Engineer: The target is a bacterial GIY-YIG nuclease family protein, with this sequence: MRIEGPEVYELAFTPTEFTVLCARGTNRFSGLATNDLPKLYIASIGKKPVYVGLTKQSIRNRLRLGWNAAGEGGYHGYAWRHGNDKATLSVWCHMDAVDRNERDIETVEAEVVFLIRSDGQWPAFQTEIHFHPSTDVHRKVAADIMKHYQL

The starting design is a 69-residue minibinder: SEEERRREEDREHIRKQLHNIYEINPGPAEWVLRLYEVLKERAKRRPDLLLLVEVVEEVYEEEERRRRQ

Here is the predicted structure of the unmutated complex.
Amino acid sequence: MRIEGPEVYELAFTPTEFTVLCARGTNRFSGLATNDLPKLYIASIGKKPVYVGLTKQSIRNRLRLGWNAAGEGGYHGYAWRHGNDKATLSVWCHMDAVDRNERDIETVEAEVVFLIRSDGQWPAFQTEIHFHPSTDVHRKVAADIMKHYQL
Amino acid sequence: SEEERRREEDREHIRKQLHNIYEINPGPAEWVLRLYEVLKERAKRRPDLLLLVEVVEEVYEEEERRRRQ
């Protein structure tokens, strides 16, 4: 299980639109953030994680769907886009996912949320969690991800 | 007081999220129990975690009673 990252981006936004700045000075997502493999991303405001998400879409497309959401089908998009004007977005990708299978990255997501919550941090805008049997490999990957946050 | 109001809001937010985990996901009990055990151990050296230990325990017990009936 090879999960690579992070690719780190700064987002500036209103409730209806967003822009991105890459650490390399570009205004676009690149690298592993653009493929169709299973990805985990963490939005943070300040240094505080507020949302952990998954997608097989490019990060740009996934964010665009969230920003364009108007309640159709009960989907209201990213709640954290309200009342805030900037965030850091970090992206990891399951590079060797067989047939783009999401089970391993979903297992890692649950362990990432576990680590955040077990340190007393409770993401204000966290959504769905997918539970699968977890292994030491999943837990180690989640621990490595969380080293990027000073919990 | 302002502190007491914020504590009550945090407690209710945490409870809502935990109950939602049970509502929308099959089989969350092991994950929630594991969270409780780790929090309880860490709270021995971090008293700021005591609210969370209490809330996780309460929700775990409430949801386990509901499931057994």
């Amino acid at each position: 299980m090879r999960i690579e990252g992070p690719e780190v981006y700064e987002l500036a936004f209103t409730p209806t639109e967003f822009t991105v700045l890459c650490a390399r000075g570009t205004n676009r997502f690149s690298g592993l953030a653009t493929n169709d493999l299973p990805k985990l991303y963490i939005a943070s405001i300040g240094k505080k994680p507020v949302y952990v998400g998954l997608t097989k879409q490019s990060i740009r497309n996934r964010l665009r769907l969230g920003w364009n959401a108007a309640g159709e089908g009960g989907y209201h998009g990213y709640a954290w886009r309200h009342g805030n004007d900037k965030a850091t977005l970090s992206v990891w990708c399951h590079m060797d996912a067989v047939d783009r299978n999401e089970r391993d990255i979903e297992t890692v997501e649950a362990e990432v949320v576990f680590l955040i919550r077990s340190d007393g941090q409770w993401p204000a805008f966290q959504t769905e969690i997918h539970f699968h049997p977890s292994t030491d490999v999943h837990r180690k990957v989640a621990a490595d991800i969380m080293k990027h946050y000073q919990l | 007081s302002e502190e007491e109001r914020r504590r009550e809001e945090d407690r209710e937010h945490i409870r809502k999220q935990l109950h939602n985990i049970y509502e929308i996901n099959p089989g969350p009990a092991e994950w929630v129990l594991r969270l409780y055990e780790v929090l309880k151990e860490r709270a021995k050296r971090r008293p700021d975690l005591l609210l969370l230990v209490e809330v996780v325990e309460e929700v775990y017990e409430e949801e386990e009673r509901r499931r057994r009936q």

Where does it sit?

Analyst: On a target helix carrying Glu111, Phe114, Arg117 and Ser118, and on the following loop, from Gly120 through Trp122 to Phe131. Residues numbered up to 69 here are the binder's, and higher numbers are the target's. Every structure and binding effect I describe is a computational prediction, not a measurement.

Engineer: Call the best design so far the template. Is P28Y a substitution I'd regret ordering?

Analyst: Probably; predicted binding gets worse. Pro28, at the start of the binder's second helix, rests against target Phe131. Tyrosine keeps that contact, but its larger ring finds no new partner. The starting design remains the template.

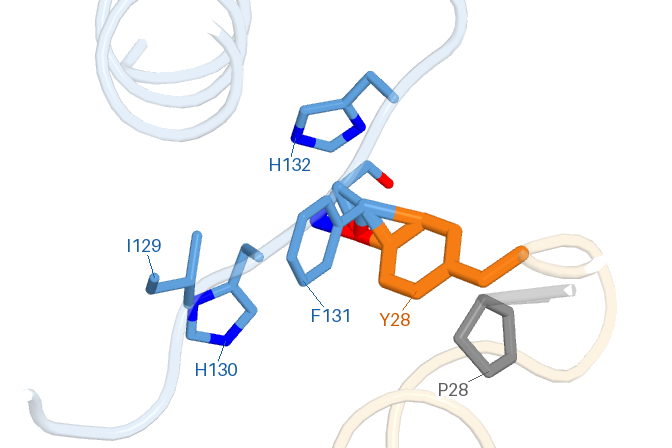
P28Y near target Ile129, His130, Phe131 and His132, with the old side chain gray, the new one orange and target residues blue. Only one of the repeated predictions is pictured each time, with dashes for its possible hydrogen bonds; only those that persist from model to model count as bonds in the text.

Engineer: How does Q17I/R34S compare with the template in affinity?

Analyst: It is predicted to fall far short. Gln17, in the first helix, hydrogen bonds to target Arg117, Trp122 and the Pro123 backbone. Arg34, in the second, forms a salt bridge with Glu111 and leans on Phe114. The variant cannot be placed reliably, perhaps because isoleucine lacks the amide and serine lacks the charge and reach.

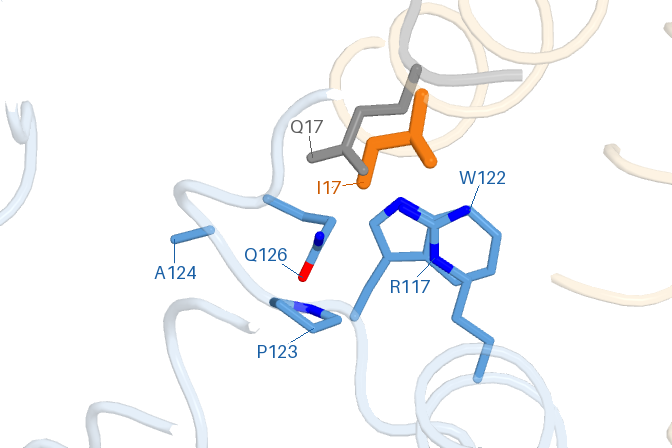
Q17I laid onto the template's pose, near target Arg117, Trp122 and Pro123.

Engineer: Give a verdict on I24K/P28M/R42V: tighter, looser or the same?

Analyst: Much looser, by prediction. In the template, Ile24 touches target Glu128, Pro28 touches Phe131, and Arg42, in the second helix, hydrogen bonds to Ser118. Valine's side chain cannot make those bonds, but with three substitutions and no dependable structure, I can't assign the blame.

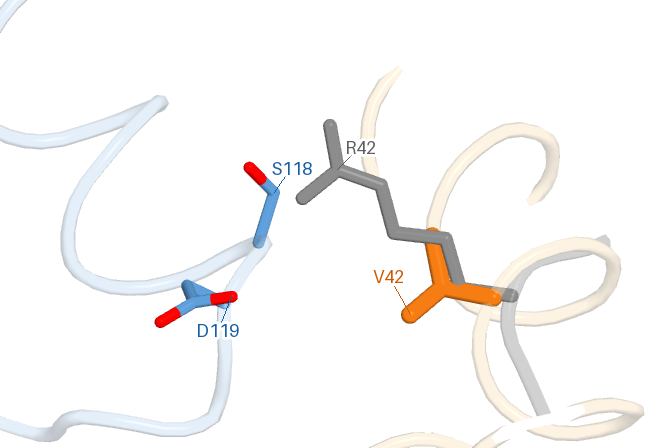
R42V laid onto the template's pose, beside target Ser118 and Asp119.

Engineer: How does Q17N/W31Y change affinity?

Analyst: It is predicted to raise it, so this becomes the template. The shorter Asn17 still bonds to and lies against target Trp122, but lets go of Arg117 and Pro123. Tyr31, in the second helix, keeps tryptophan's aromatic partners, Phe114 and Phe131, while losing Ala110 and Val113. Binder Asn25 gains a bond to the Phe131 backbone. Contacts are mostly lost, so they don't readily explain the gain.

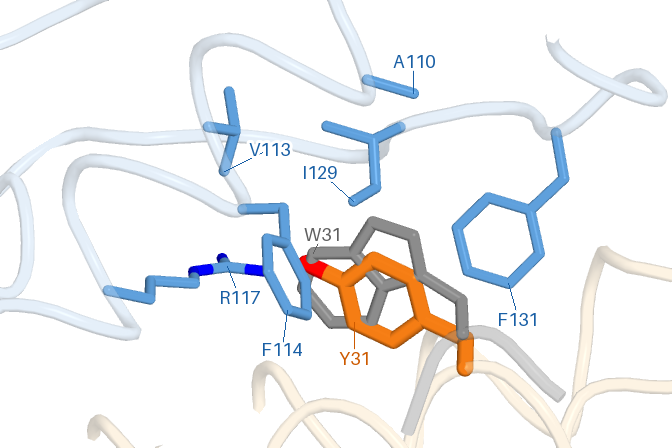
W31Y among target Ala110, Val113, Phe114 and Phe131.

Engineer: Would it bind better or worse after Y31F/R46H?

Analyst: Far worse, the prediction says. Phenylalanine removes the hydroxyl from Tyr31. Histidine replaces Arg46, a binder loop residue that forms a salt bridge with target Asp119 and bonds to its backbone. No trustworthy bound arrangement emerges, and either loss could contribute.

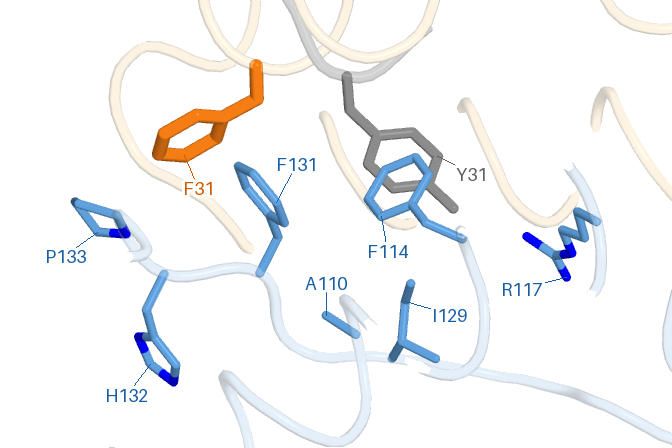
Y31F near target Phe114, Arg117 and Phe131.

Engineer: Would I regret ordering H13I/N20E/L52H?

Analyst: No, modelled binding improves, and all three carry forward. In the first helix, Ile13 trades histidine's bond to the target Ala124 backbone for nonpolar contact with Trp122 and Ala124, while position 20 stays peripheral. In the third, His52 keeps leucine's contact with Gly120 and replaces its packing on Trp122 with a hydrogen bond. Binder Asn17 switches its bond from Trp122 to Arg117, which Tyr31 now bonds to as well. No single substitution can take the credit.

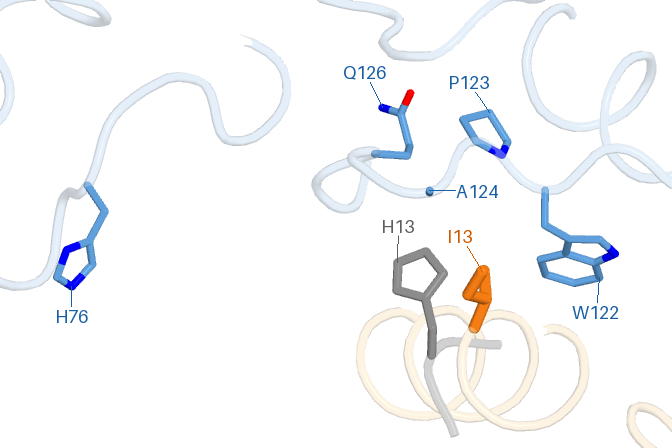
H13I beside target Trp122, Pro123 and Ala124.

Engineer: How does R42H/L49I measure up to that template?

Analyst: Its computed affinity is far lower. His42 keeps the bond to the target Ser118 backbone but loses arginine's packing and side-chain bond there. Ile49, in the third helix, settles against Gly120, which leucine only grazed. A poorer hold on Ser118 is plausibly the cost, though the effects aren't separated.

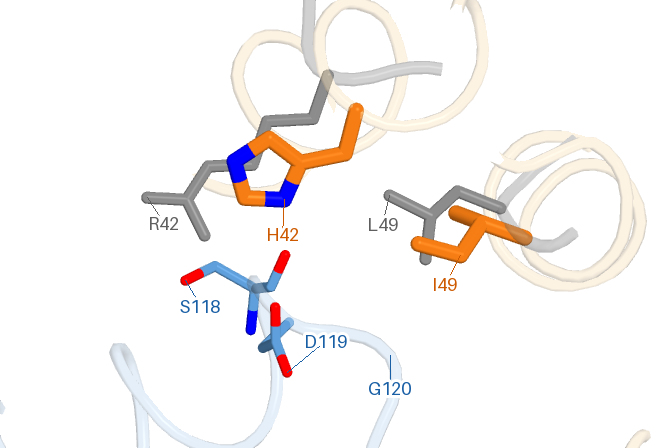
R42H and L49I near target Ser118, Asp119 and Gly120.

Engineer: Tighter, looser or the same with Y31L/H52K?

Analyst: Much looser in the model. Leu31 retains target Phe131 but loses Phe114 and the Arg117 bond, as might be expected without a ring or hydroxyl. Lys52 bonds to the Gly120 backbone and only rests against Trp122. Binder Asn17 also loses Arg117, and Val38 loses Phe114, suggesting a wider loosening along the target helix.

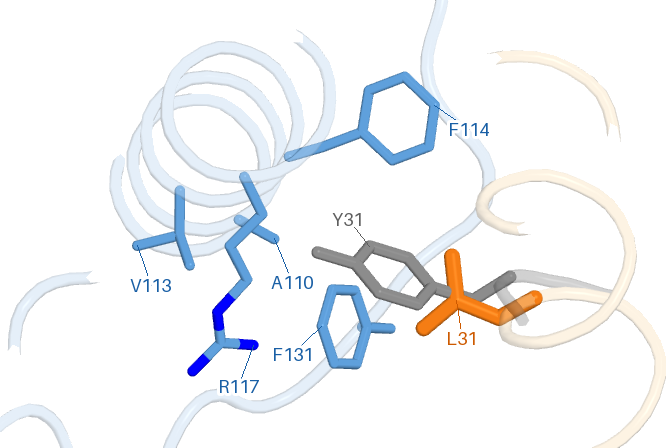
Y31L among target Phe114, Arg117 and Phe131.

Engineer: What does E20R/I24S/H52I do to affinity?

Analyst: It is expected to lower it. Arg20 only brushes the target loop, as glutamate did. The small Ser24 loses isoleucine's contact with Glu128, and Ile52 touches Gly120 and Trp122 without histidine's hydrogen bond. Either loss might matter.

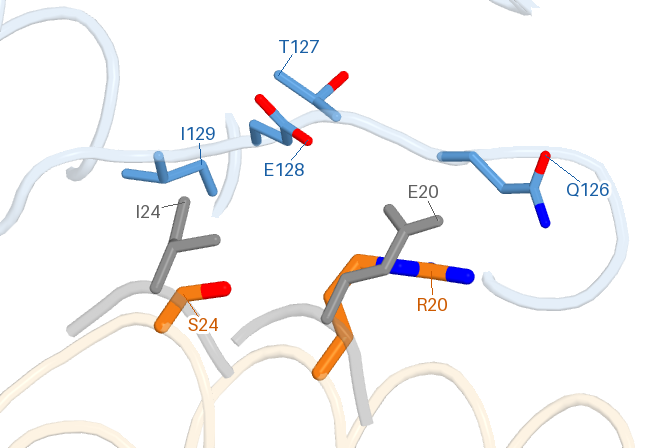
E20R and I24S beside target Gln126, Thr127, Glu128 and Ile129.

Engineer: Better or worse after N17M/H52L?

Analyst: Predicted binding is much worse. Met17 lies against target Trp122 and Gln126 but gives up the Arg117 bond, and Leu52 swaps its Trp122 bond for packing. Both positions become nonpolar, and I infer that the added packing doesn't repay the lost hydrogen bonds.

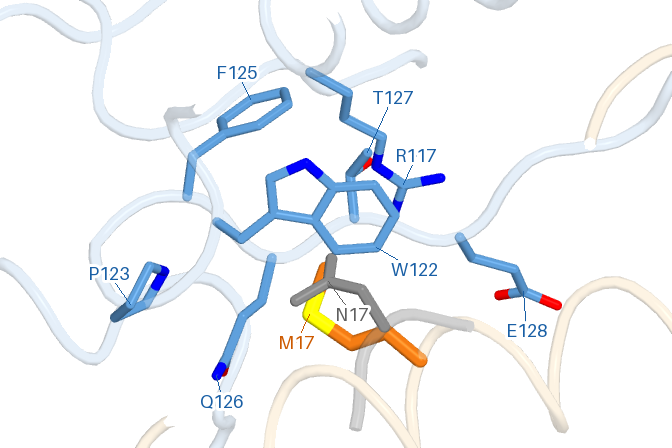
N17M near target Arg117, Trp122 and Gln126.

Engineer: Is I21L one I'd regret?

Analyst: No, it improves predicted binding and joins the template. Ile21, in the first helix, touches target Phe131, while leucine reaches Ile129 too. Binder Asn25 also moves a backbone bond from Phe131 to Thr127. Leucine is the same size but branches farther from the backbone, which seems to fit this hydrophobic patch better.

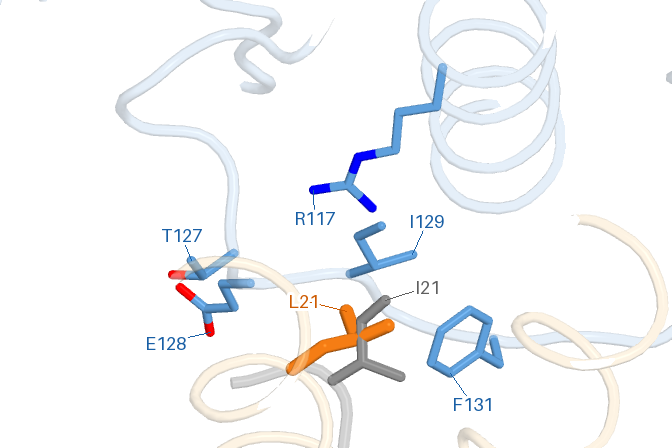
I21L beside target Thr127, Ile129 and Phe131.

Engineer: How does I24R/E64M compare with the template?

Analyst: It falls short in computed affinity. Ile24, at the end of the first helix, sits against target Glu128, which arginine merely skims, and Asn25 loses its Thr127 bond. Position 64, in the third helix, has no lasting target contact either way.

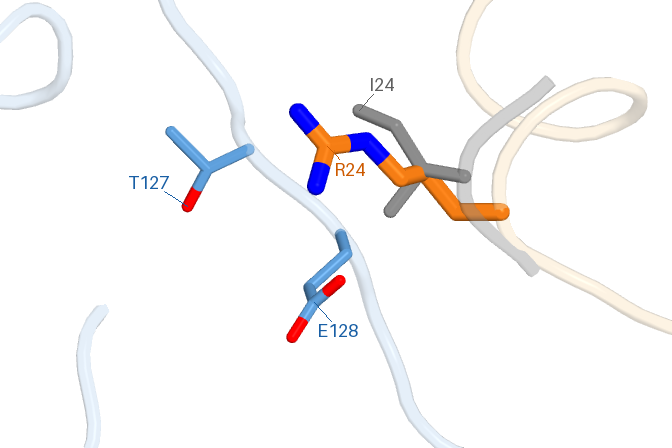
I24R, from I24R/E64M, beside target Thr127 and Glu128.

Engineer: Your verdict on R42Y/R46Y?

Analyst: Far looser, as predicted here, with no reliable placement on the target. The arginines hold target Ser118 and Asp119. Tyrosine can donate a hydrogen bond, but it is neutral and stiffer, so it probably cannot reproduce that grip.

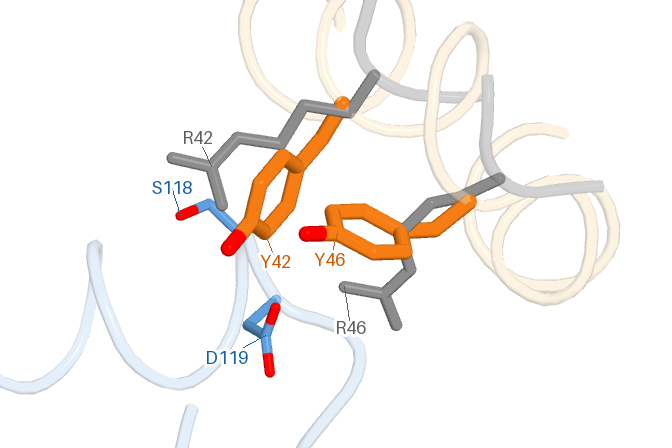
R42Y and R46Y laid onto the template's pose, near target Ser118 and Asp119.

Engineer: How does I24R/G27N affect affinity?

Analyst: It sharply lowers the predicted affinity. Arg24 again gives up close contact with target Glu128. Binder Leu21 loses Ile129, and Asn25 loses its bonds to the Thr127 and Ile129 backbones. Position 27 stays clear of the target, but glycine allows unusual backbone angles, so replacing it may distort the loop carrying Asn25.

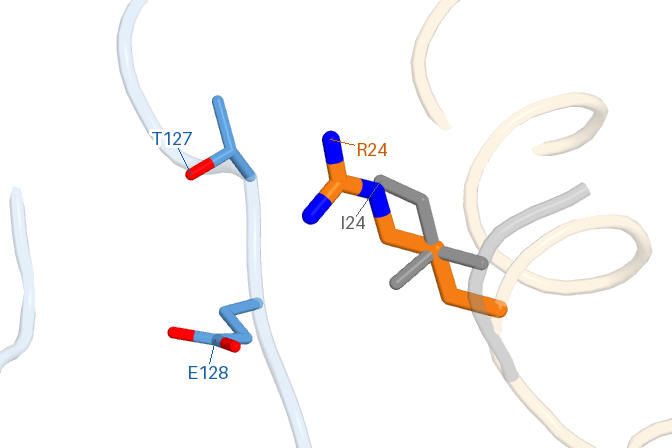
I24R, from I24R/G27N, beside target Thr127 and Glu128.

Engineer: Would D10L/I24R/E61R bind better or worse?

Analyst: Worse, according to the model. Leu10, in the first helix, gains only a glancing contact with target Trp122, and position 61, in the third, remains outside the interface. Arg24 again loses the Glu128 packing, the likeliest cause.

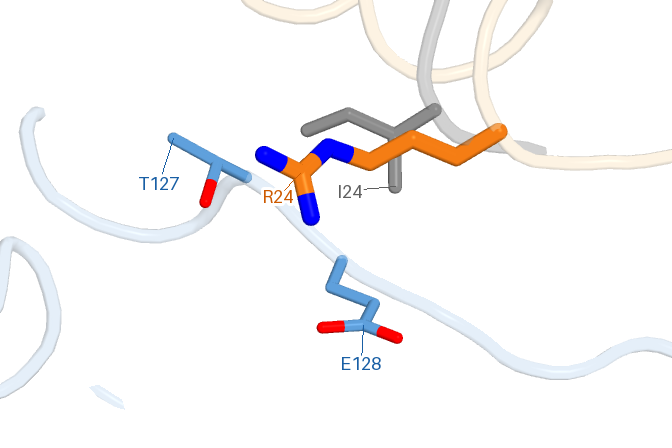
I24R, from D10L/I24R/E61R, beside target Thr127 and Glu128.

Engineer: Would I regret I24R alone?

Analyst: Probably; computed binding weakens. Despite the opposite charges, arginine forms no salt bridge with target Glu128. Isoleucine's packing goes, as does the bond from Asn25 to Thr127. This spot appears to reward close fit more than charge.

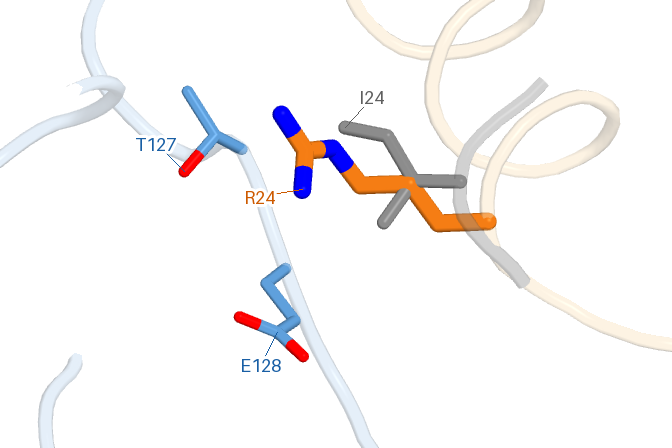
I24R alone, beside target Thr127 and Glu128.

Engineer: And how does R46H compare with the template?

Analyst: It is predicted to bind far more weakly. Histidine, shorter and mostly neutral, loses both the salt bridge and the backbone bond to target Asp119, and binder Arg42 stops packing against Ser118. This substitution could therefore account for the Y31F/R46H result, leaving the effect of Y31F unresolved.

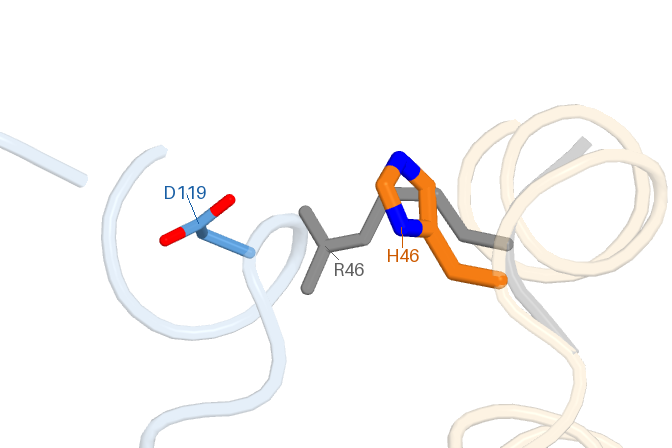
R46H beside target Asp119.

Engineer: Which design comes out best overall?

Analyst: The one carrying H13I/Q17N/N20E/I21L/W31Y/L52H, predicted to bind far better than the start, with a confidently modelled interface: SEEERRREEDREIIRKNLHELYEINPGPAEYVLRLYEVLKERAKRRPDLLLHVEVVEEVYEEEERRRRQ

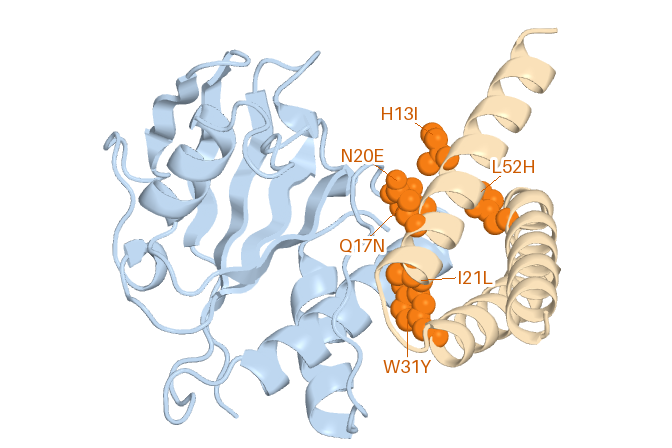
The whole final complex, with the target pale blue, the binder pale orange and side chains that differ from the start as orange spheres.

Engineer: So what does this target want from a binder?

Analyst: The predictions favor hydrophobic cover for its aromatic residues: binder Ile14, Leu18, Leu35 and Val56 on Trp122, Leu21 on Ile129 and Phe131, and Tyr31 across Phe114 and Phe131. Around that, they favor hydrogen-bonding side chains, with Asn17 and Tyr31 meeting Arg117, His52 meeting Trp122, and Asn25 meeting the target loop's backbone. Long, positive side chains hold the edges: Arg34 at Glu111, Arg42 at Ser118 and Arg46 at Asp119.

Single substitutions support Leu21, Ile24, Pro28 and Arg46; the rest is inferred from combined changes or contacts. The predictions argue against shortening or neutralizing those arginines, making positions 17 and 52 both nonpolar, or putting arginine at 24 just because a target glutamate is nearby.